Designing a nanobody against a Tistrella thioesterase

An aspartate stands out from a helix of this Tistrella thioesterase, a negative charge among small alanines, close to a glycine-rich stretch of strand and loop. That surface is where our nanobody (VHH) sits in the models. All structures and effects described here come from calculation, and none from experiment.

Target sequence: MTAAPDHLPVQEGIVSMHPFVVRRTARWSDCDPAGVVYAGRFPLYMLDACHLFGEHVLKPALPPGISHRAPGKGIEMEFLSPLWPGDVFDIEIHPGGAGAHTTHLLIAARRADDGRPVFIGRVSSIRVSDEDRTVTMPVPPALCAVLDDQAARSGPLPEILHKLSPATRFAKG

Starting nanobody: DVQLQESGGGLVQAGGSLRLSCAASGSIEEFSSLGWWRQAPGKEREFVARIINLTPIELADSVKGRFTISIDSAENTLALQMNRLKPEDTAVYYCFARDEYPYWGQGTQVTVSS

Computed backbone of the complex, before any changes:
Amino acid sequence: MTAAPDHLPVQEGIVSMHPFVVRRTARWSDCDPAGVVYAGRFPLYMLDACHLFGEHVLKPALPPGISHRAPGKGIEMEFLSPLWPGDVFDIEIHPGGAGAHTTHLLIAARRADDGRPVFIGRVSSIRVSDEDRTVTMPVPPALCAVLDDQAARSGPLPEILHKLSPATRFAKG
Amino acid sequence: DVQLQESGGGLVQAGGSLRLSCAASGSIEEFSSLGWWRQAPGKEREFVARIINLTPIELADSVKGRFTISIDSAENTLALQMNRLKPEDTAVYYCFARDEYPYWGQGTQVTVSS
Repeated sequence: MTAAPDHLPVQEGIVSMHPFVVRRTARWSDCDPAGVVYAGRFPLYMLDACHLFGEHVLKPALPPGISHRAPGKGIEMEFLSPLWPGDVFDIEIHPGGAGAHTTHLLIAARRADDGRPVFIGRVSSIRVSDEDRTVTMPVPPALCAVLDDQAARSGPLPEILHKLSPATRFAKG
Repeated sequence: DVQLQESGGGLVQAGGSLRLSCAASGSIEEFSSLGWWRQAPGKEREFVARIINLTPIELADSVKGRFTISIDSAENTLALQMNRLKPEDTAVYYCFARDEYPYWGQGTQVTVSS
């Protein structure tokens, strides 16, 4: 029997919870005419994975009445290497801190076959009132606890993500 | 850049007590989340105790009534008082602190002999 390969790449799926990892395949529709993934797709890959983190890590762990959703405040990214159509890559998400009103996720994407970094990023969200999105609200302690528990279960933050930490203290020295 | 250093670990017989301390390179009271986790060989890191801002102290069920977490303002440390220790408490104990970003200590070994 000449079995045809029938393993279609998984478009997107969760492959680990601790650390949280989403696996994705680069598609021809994501690529520019030169056959490489258009850089404008990388933020979308990242944000889609962060949505899954919210739905699968945060939402189930939060008490009723505390939403895991919050408006975006900012995105930072560094592109490290290209992707071509059919490349399979993993998007790994770690809690990246919480201020008075903001929460952060740190993201590393690597090729699934050899681990070569593709991009890194930081996604920041801001807590606002459900009734008036112009009013900032404190990060609920329950959300802090869920993020801290996830960080504890995920092991140390990968070194490649250390440079995305804010340099808050050197500005005062 | 925050540095955390645990101390107070060691070998103790079952039923004994140990007090762990965690020092920070700044004021311990500046952190909005403080806590202890532990990791036994071959197991995942597990929660022991925490203090989040003005919220109540939280302890894992397995240590309630035996362990106490506190801030020692005079020593500028986070402390974990561990009483009536059991062999199941044997683990590396990690200090955790978060102001905006999470920080971990390098851990201190606690070994409880039967």

Residues are numbered sequentially along each chain, without an antibody numbering scheme. The aspartate is the target's Asp148, and at the outset it meets the nanobody's Ser33 in CDR1 and Phe96 and Arg98 in CDR3. CDR2 and the framework lie against the same helix, while the tip of CDR3 reaches the glycines. Each mutant is compared with the parent, meaning the best design up to that point.

What does E29D/D99G do, shortening an acid in CDR1 and removing one from CDR3?

Prediction: The modelled interface is essentially unchanged, and the parent stays. Nanobody position 29 has no lasting contact with either side chain. Asp99 only grazes the target's Ala98, and Gly99 brushes Gly97 and Ala98 just as lightly, so there seems to be little to lose.

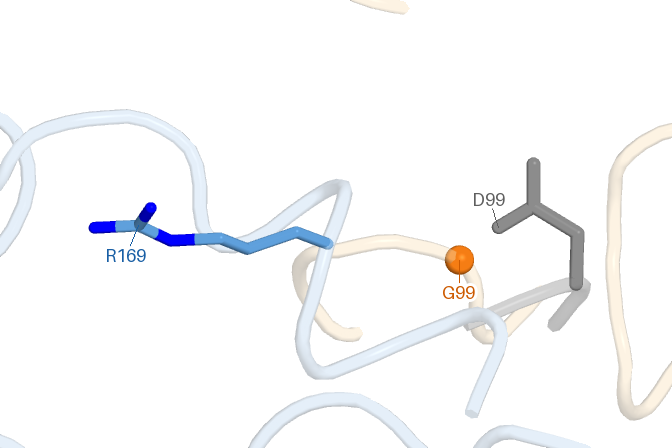
D99G near the target's Arg169, with the old side chain in gray, the new one in orange and the target in blue. Only one of the repeated predictions is pictured each time, with dashes for its possible hydrogen bonds; the text goes by what most predictions agree on, which may be fewer bonds.

How does R50K/E100P fare, with one edit in CDR2 and one in CDR3?

Prediction: The calculation strongly disfavors it and cannot place it reliably on the target. In the parent, Arg50 forms a salt bridge with the target's Asp149 and a hydrogen bond to the backbone of Ala145. Glu100 bonds to the target's His104 and, backbone to backbone, to Ala98. Lysine is shorter than arginine and proline has no backbone NH, so either edit could be responsible.

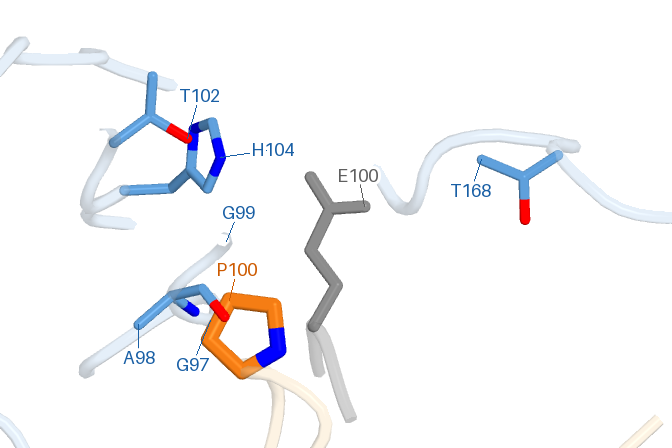
E100P laid onto the parent's pose, beside target residues Gly97 to Gly99, Thr102 and His104.

What happens with N53Y, which puts an aromatic ring into CDR2?

Prediction: The effect is negative, and the mutant's pose is uncertain. The nanobody's Asn53 has no steady contact with the target, so the contacts do not explain the loss.

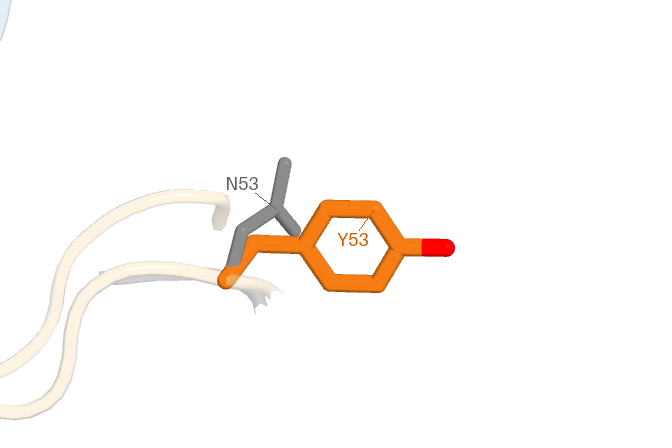
N53Y laid onto the parent's pose, with no target residue near enough to draw.

What about S32V, trading a hydroxyl in CDR1 for a small hydrophobic branch?

Prediction: Affinity is expected to stay about level, and the edit is not kept. The nanobody's Ser32 has no stable partner in this parent, and valine only skims the target's Ala98 and Cys144, apparently too lightly to matter.

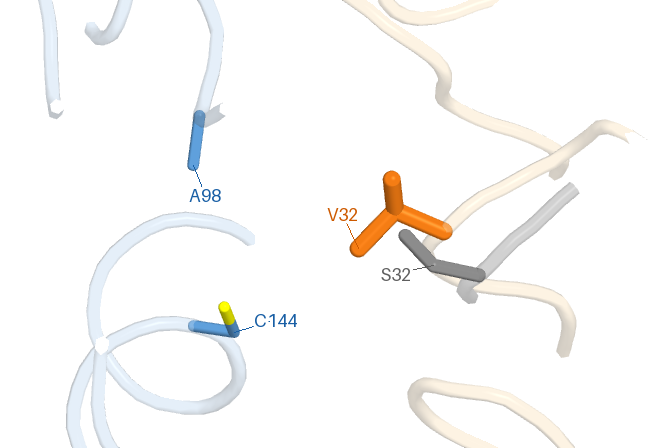
S32V with the target's Ala98 and Cys144.

What does R50K do by itself?

Prediction: The modelled interface deteriorates sharply, again without a dependable pose. This edit alone is thus enough for a loss like that of R50K/E100P, leaving the proline's effect unknown. Lysine keeps the positive charge, so charge seems insufficient. Arginine's long, flat guanidinium group can probably serve the target's Asp149 and the Ala145 backbone together in a way that an amine cannot.

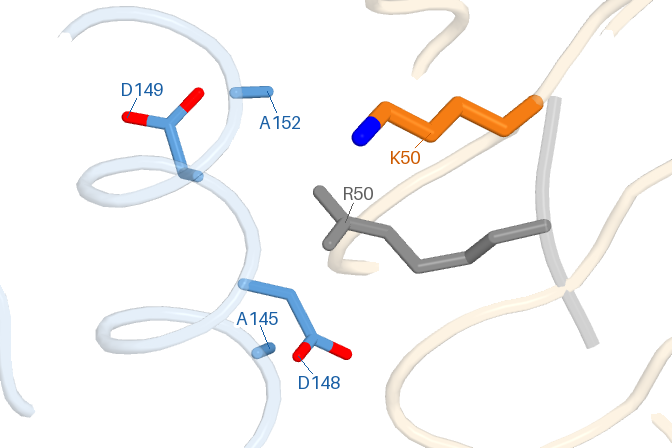
R50K with the target's Ala145, Asp148, Asp149 and Ala152.

How does E100H, an imidazole in place of an acid in CDR3, compare with the parent?

Prediction: It is expected to enhance affinity and becomes the new parent. The nanobody's Glu100 bonded to the target's His104 and the Ala98 backbone. His100 instead pairs its backbone with the target's Gly97 and rests against Ala167. A largely uncharged ring may suit this mostly nonpolar patch better than a carboxylate, which is costly to pull out of water.

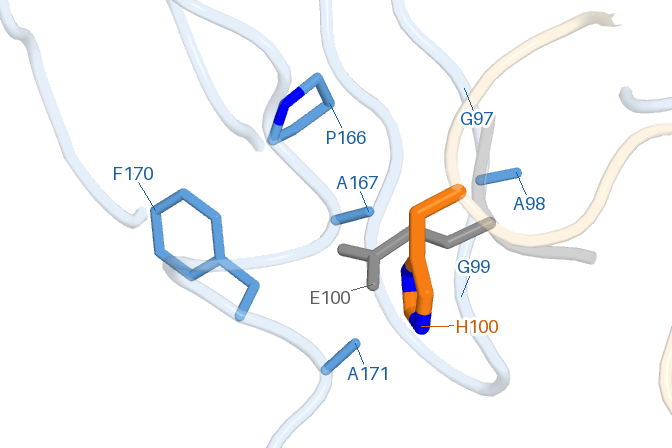
E100H with target residues Gly97 to Gly99, Pro166, Ala167, Phe170 and Ala171.

What follows from Y101W, enlarging the neighbouring aromatic residue in CDR3?

Prediction: The modelled interface improves greatly, and the edit joins E100H in the parent. With His100 in place, the nanobody's Tyr101 lay against the target's Leu106 and Leu157. Trp101 keeps both, extends to Leu164 and Pro166, and forms a backbone hydrogen bond with Gly96. The broader indole probably fills this leucine-lined patch more completely. Elsewhere, the nanobody's Trp37 now meets the target's Asp148, and its Pro102 meets Gly96.

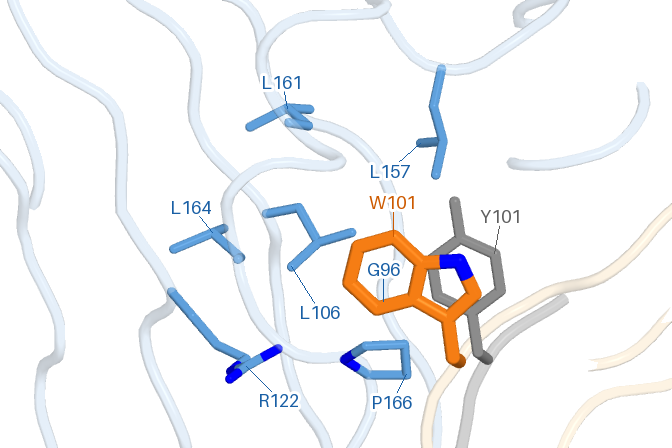
Y101W among the target's Gly96, Leu106, Leu157, Leu161, Leu164 and Pro166.

What does N53Y do in CDR2 of this new parent?

Prediction: The effect is strongly negative. Neither asparagine nor tyrosine holds a contact with the target, and the nanobody's Trp101 even gains one with the target's His162, so the contacts offer no explanation. Since the edit is disfavored in both backgrounds, it may disturb the shape of CDR2.

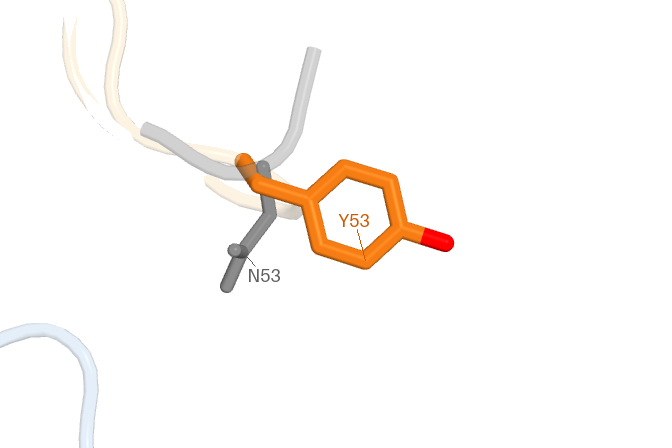
N53Y, with no target residue within drawing range.

How does H100D, a short acid in CDR3, turn out?

Prediction: It is expected to reduce affinity substantially. In the current parent, His100 hydrogen-bonds to the target's His104 and leans on Ala171. Asp100 keeps the His104 bond and adds one to the Gly99 backbone, but loses Ala171, while the nanobody's Trp101 picks up the target's His162. Extra hydrogen bonding is no guarantee of a gain. Both acids trail histidine here, which suggests that this spot prefers a ring to a negative charge.

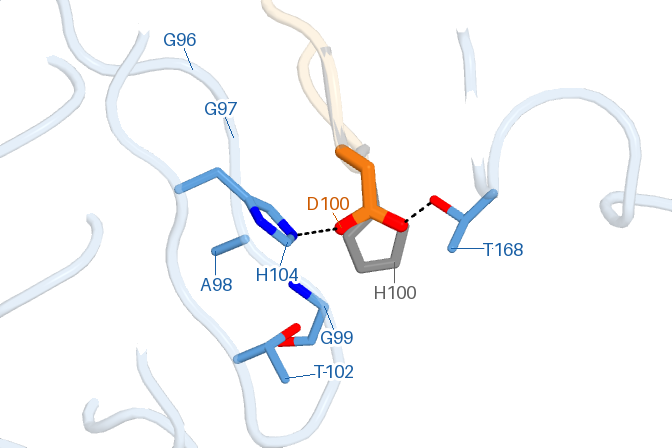
H100D with target residues Gly96 to Gly99, Thr102 and His104.

What comes of I52F/R98Y, placing aromatic rings in CDR2 and CDR3?

Prediction: The pair is heavily disfavored by the calculation, and no trustworthy pose emerges. The parent's Ile52 sits against the target's Cys144 and Ala145, while its Arg98 lies along Gly97 and forms a salt bridge with Asp148. Either ring might crowd the helix, and tyrosine cannot form that bridge, but the effects cannot be separated.

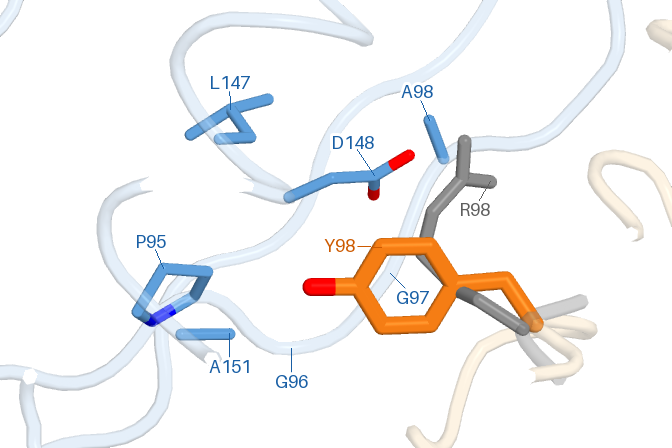
R98Y with target residues Pro95 to Ala98, Leu147, Asp148 and Ala151.

Where does H100Y, exchanging one ring for another in CDR3, leave the design?

Prediction: The effect is neutral, so histidine stays. Tyr100 gives up the hydrogen bond to the target's His104, but keeps Ala171 and spreads over Ala98 and Gly99. Added surface contact seems to offset the lost bond, consistent with the ring mattering more than that particular interaction.

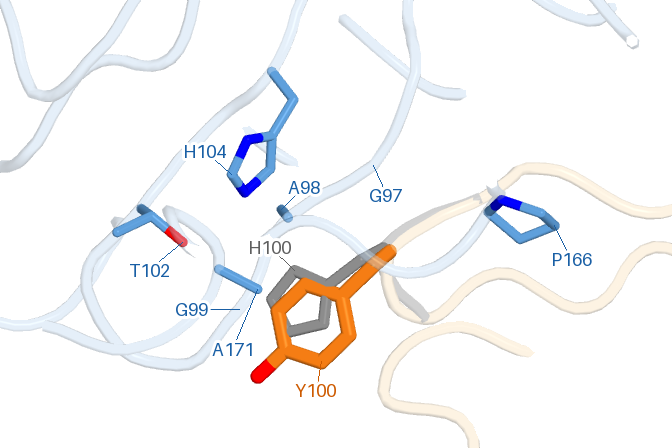
H100Y with target residues Gly97 to Gly99, His104, Pro166 and Ala171.

What is the result of R98N/P102Y, both in CDR3?

Prediction: The effect is positive, and both edits are carried forward. Asn98 replaces arginine's salt bridge to the target's Asp148 with a hydrogen bond, stays against Gly97, and bonds to the Ala98 backbone. Where Pro102 touched only the target's Gly96, Tyr102 covers Pro95, Gly96, Gly97, Asp148 and Ala151, with hydrogen bonds to Asp148 and to the backbone of Leu147 and Asp148.

Neighbours adjust too. The nanobody's Trp37 shifts from the target's Asp148 to Asp149 and Arg153, and His100 takes over from Asp99 in pairing with the target's Ala98 backbone. The shorter asparagine may leave room for tyrosine to bridge strand and helix, though neither edit can be credited alone.

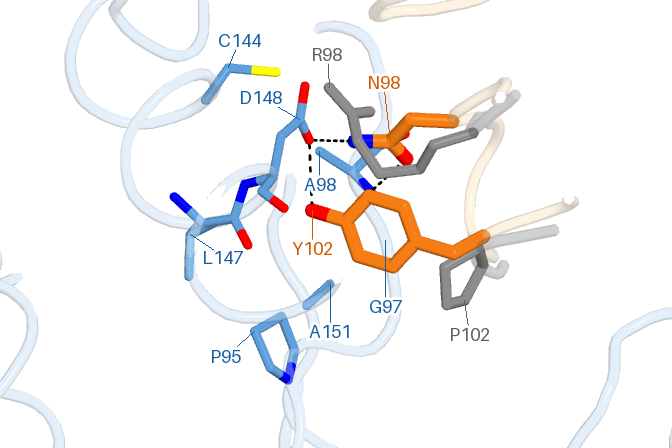
R98N/P102Y with the target's Pro95, Gly97, Ala98, Cys144, Leu147, Asp148 and Ala151.

How does I52R/Y102R perform, bringing positive charges into CDR2 and CDR3?

Prediction: A large drop in affinity is expected, and the placement becomes unreliable. The parent's Ile52 covers the target's Pro141, Cys144 and Ala145, a nonpolar patch with no acid to pair with arginine. Its Tyr102 supplies a close-fitting ring and hydrogen bonds around the target's Asp148, which a flexible cation may not reproduce. Either edit, or both, could cause the loss.

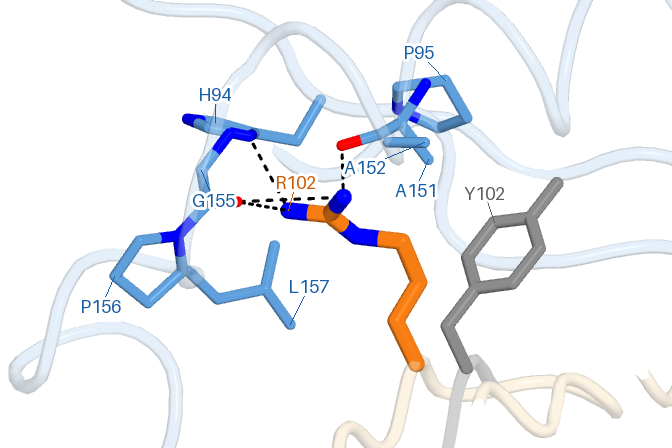
Y102R with the target's His94, Pro95, Ala151, Ala152 and Leu157.

What does Y102W do, swapping phenol for indole in CDR3?

Prediction: The modelled interface deteriorates markedly. Trp102 still touches the target's Gly96, Asp148 and Ala151, but loses Pro95, Gly97 and all of tyrosine's hydrogen bonds. The nanobody's Arg50 also loses its bond to the target's Ala145, and its Trp37 leaves Arg153, while its Pro56 gains Pro141. This spot appears to need tyrosine's hydroxyl and narrower shape.

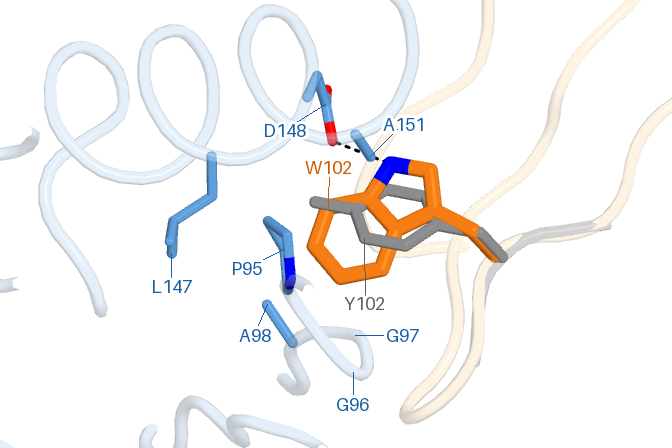
Y102W with target residues Pro95 to Ala98, Leu147, Asp148 and Ala151.

What happens with S32T/R50G, in CDR1 and CDR2?

Prediction: The calculation strongly disfavors the mutant and finds no convincing pose. In this parent, Ser32 hydrogen-bonds to the target's Ala98 backbone, which threonine's extra methyl might hinder. Glycine removes the side chain with which Arg50 holds the target's Ala145 and Asp149. Given the R50K result, that is the likelier cause, although the edits are not separated here.

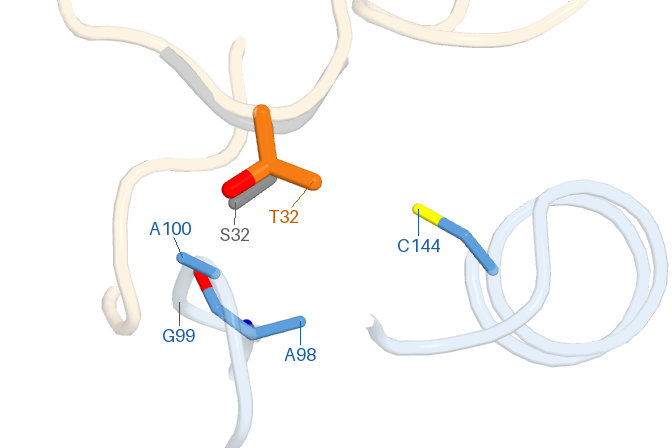
S32T laid onto the parent's pose, near the target's Ala98, Gly99, Ala100 and Cys144.

The best design overall is R98N/E100H/Y101W/P102Y, with every edit in CDR3. Its modelled interface is confidently placed and much better than the starting one.

Final nanobody: DVQLQESGGGLVQAGGSLRLSCAASGSIEEFSSLGWWRQAPGKEREFVARIINLTPIELADSVKGRFTISIDSAENTLALQMNRLKPEDTAVYYCFANDHWYYWGQGTQVTVSS

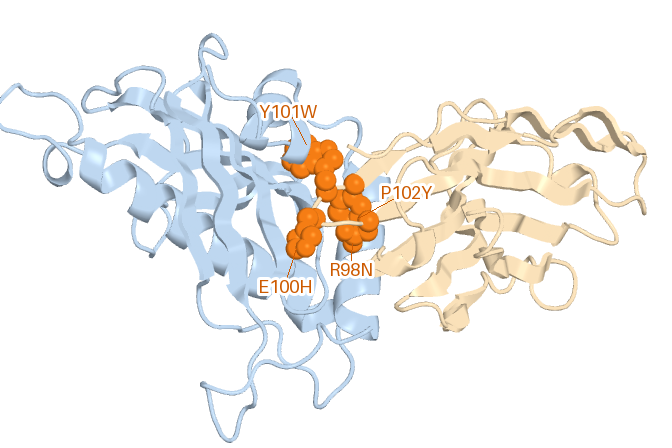
The final complex, with the target in pale blue, the nanobody in pale orange and the changed side chains as orange spheres.

What does this target want from a binder? Along its helix, the predictions favor arginine at nanobody position 50 for the target's Asp149 and Ala145, with Ile52 retained on the nonpolar patch alongside and framework Trp37 and Trp104 over Ala152. Around the target's Asp148, they favor neutral hydrogen-bond donors, namely Ser33 and the pairing of Asn98 with Tyr102. At the CDR3 tip, they favor histidine or tyrosine at position 100 and tryptophan at 101 against the target's leucines, with backbone hydrogen bonds to the target's Gly96 and Ala98.

The predictions argue against lysine at nanobody position 50, an acid at 100, tryptophan at 102 and tyrosine at 53. Phenylalanine or arginine at 52, tyrosine at 98 and arginine at 102 are suspect, but were disfavored only as parts of double mutants.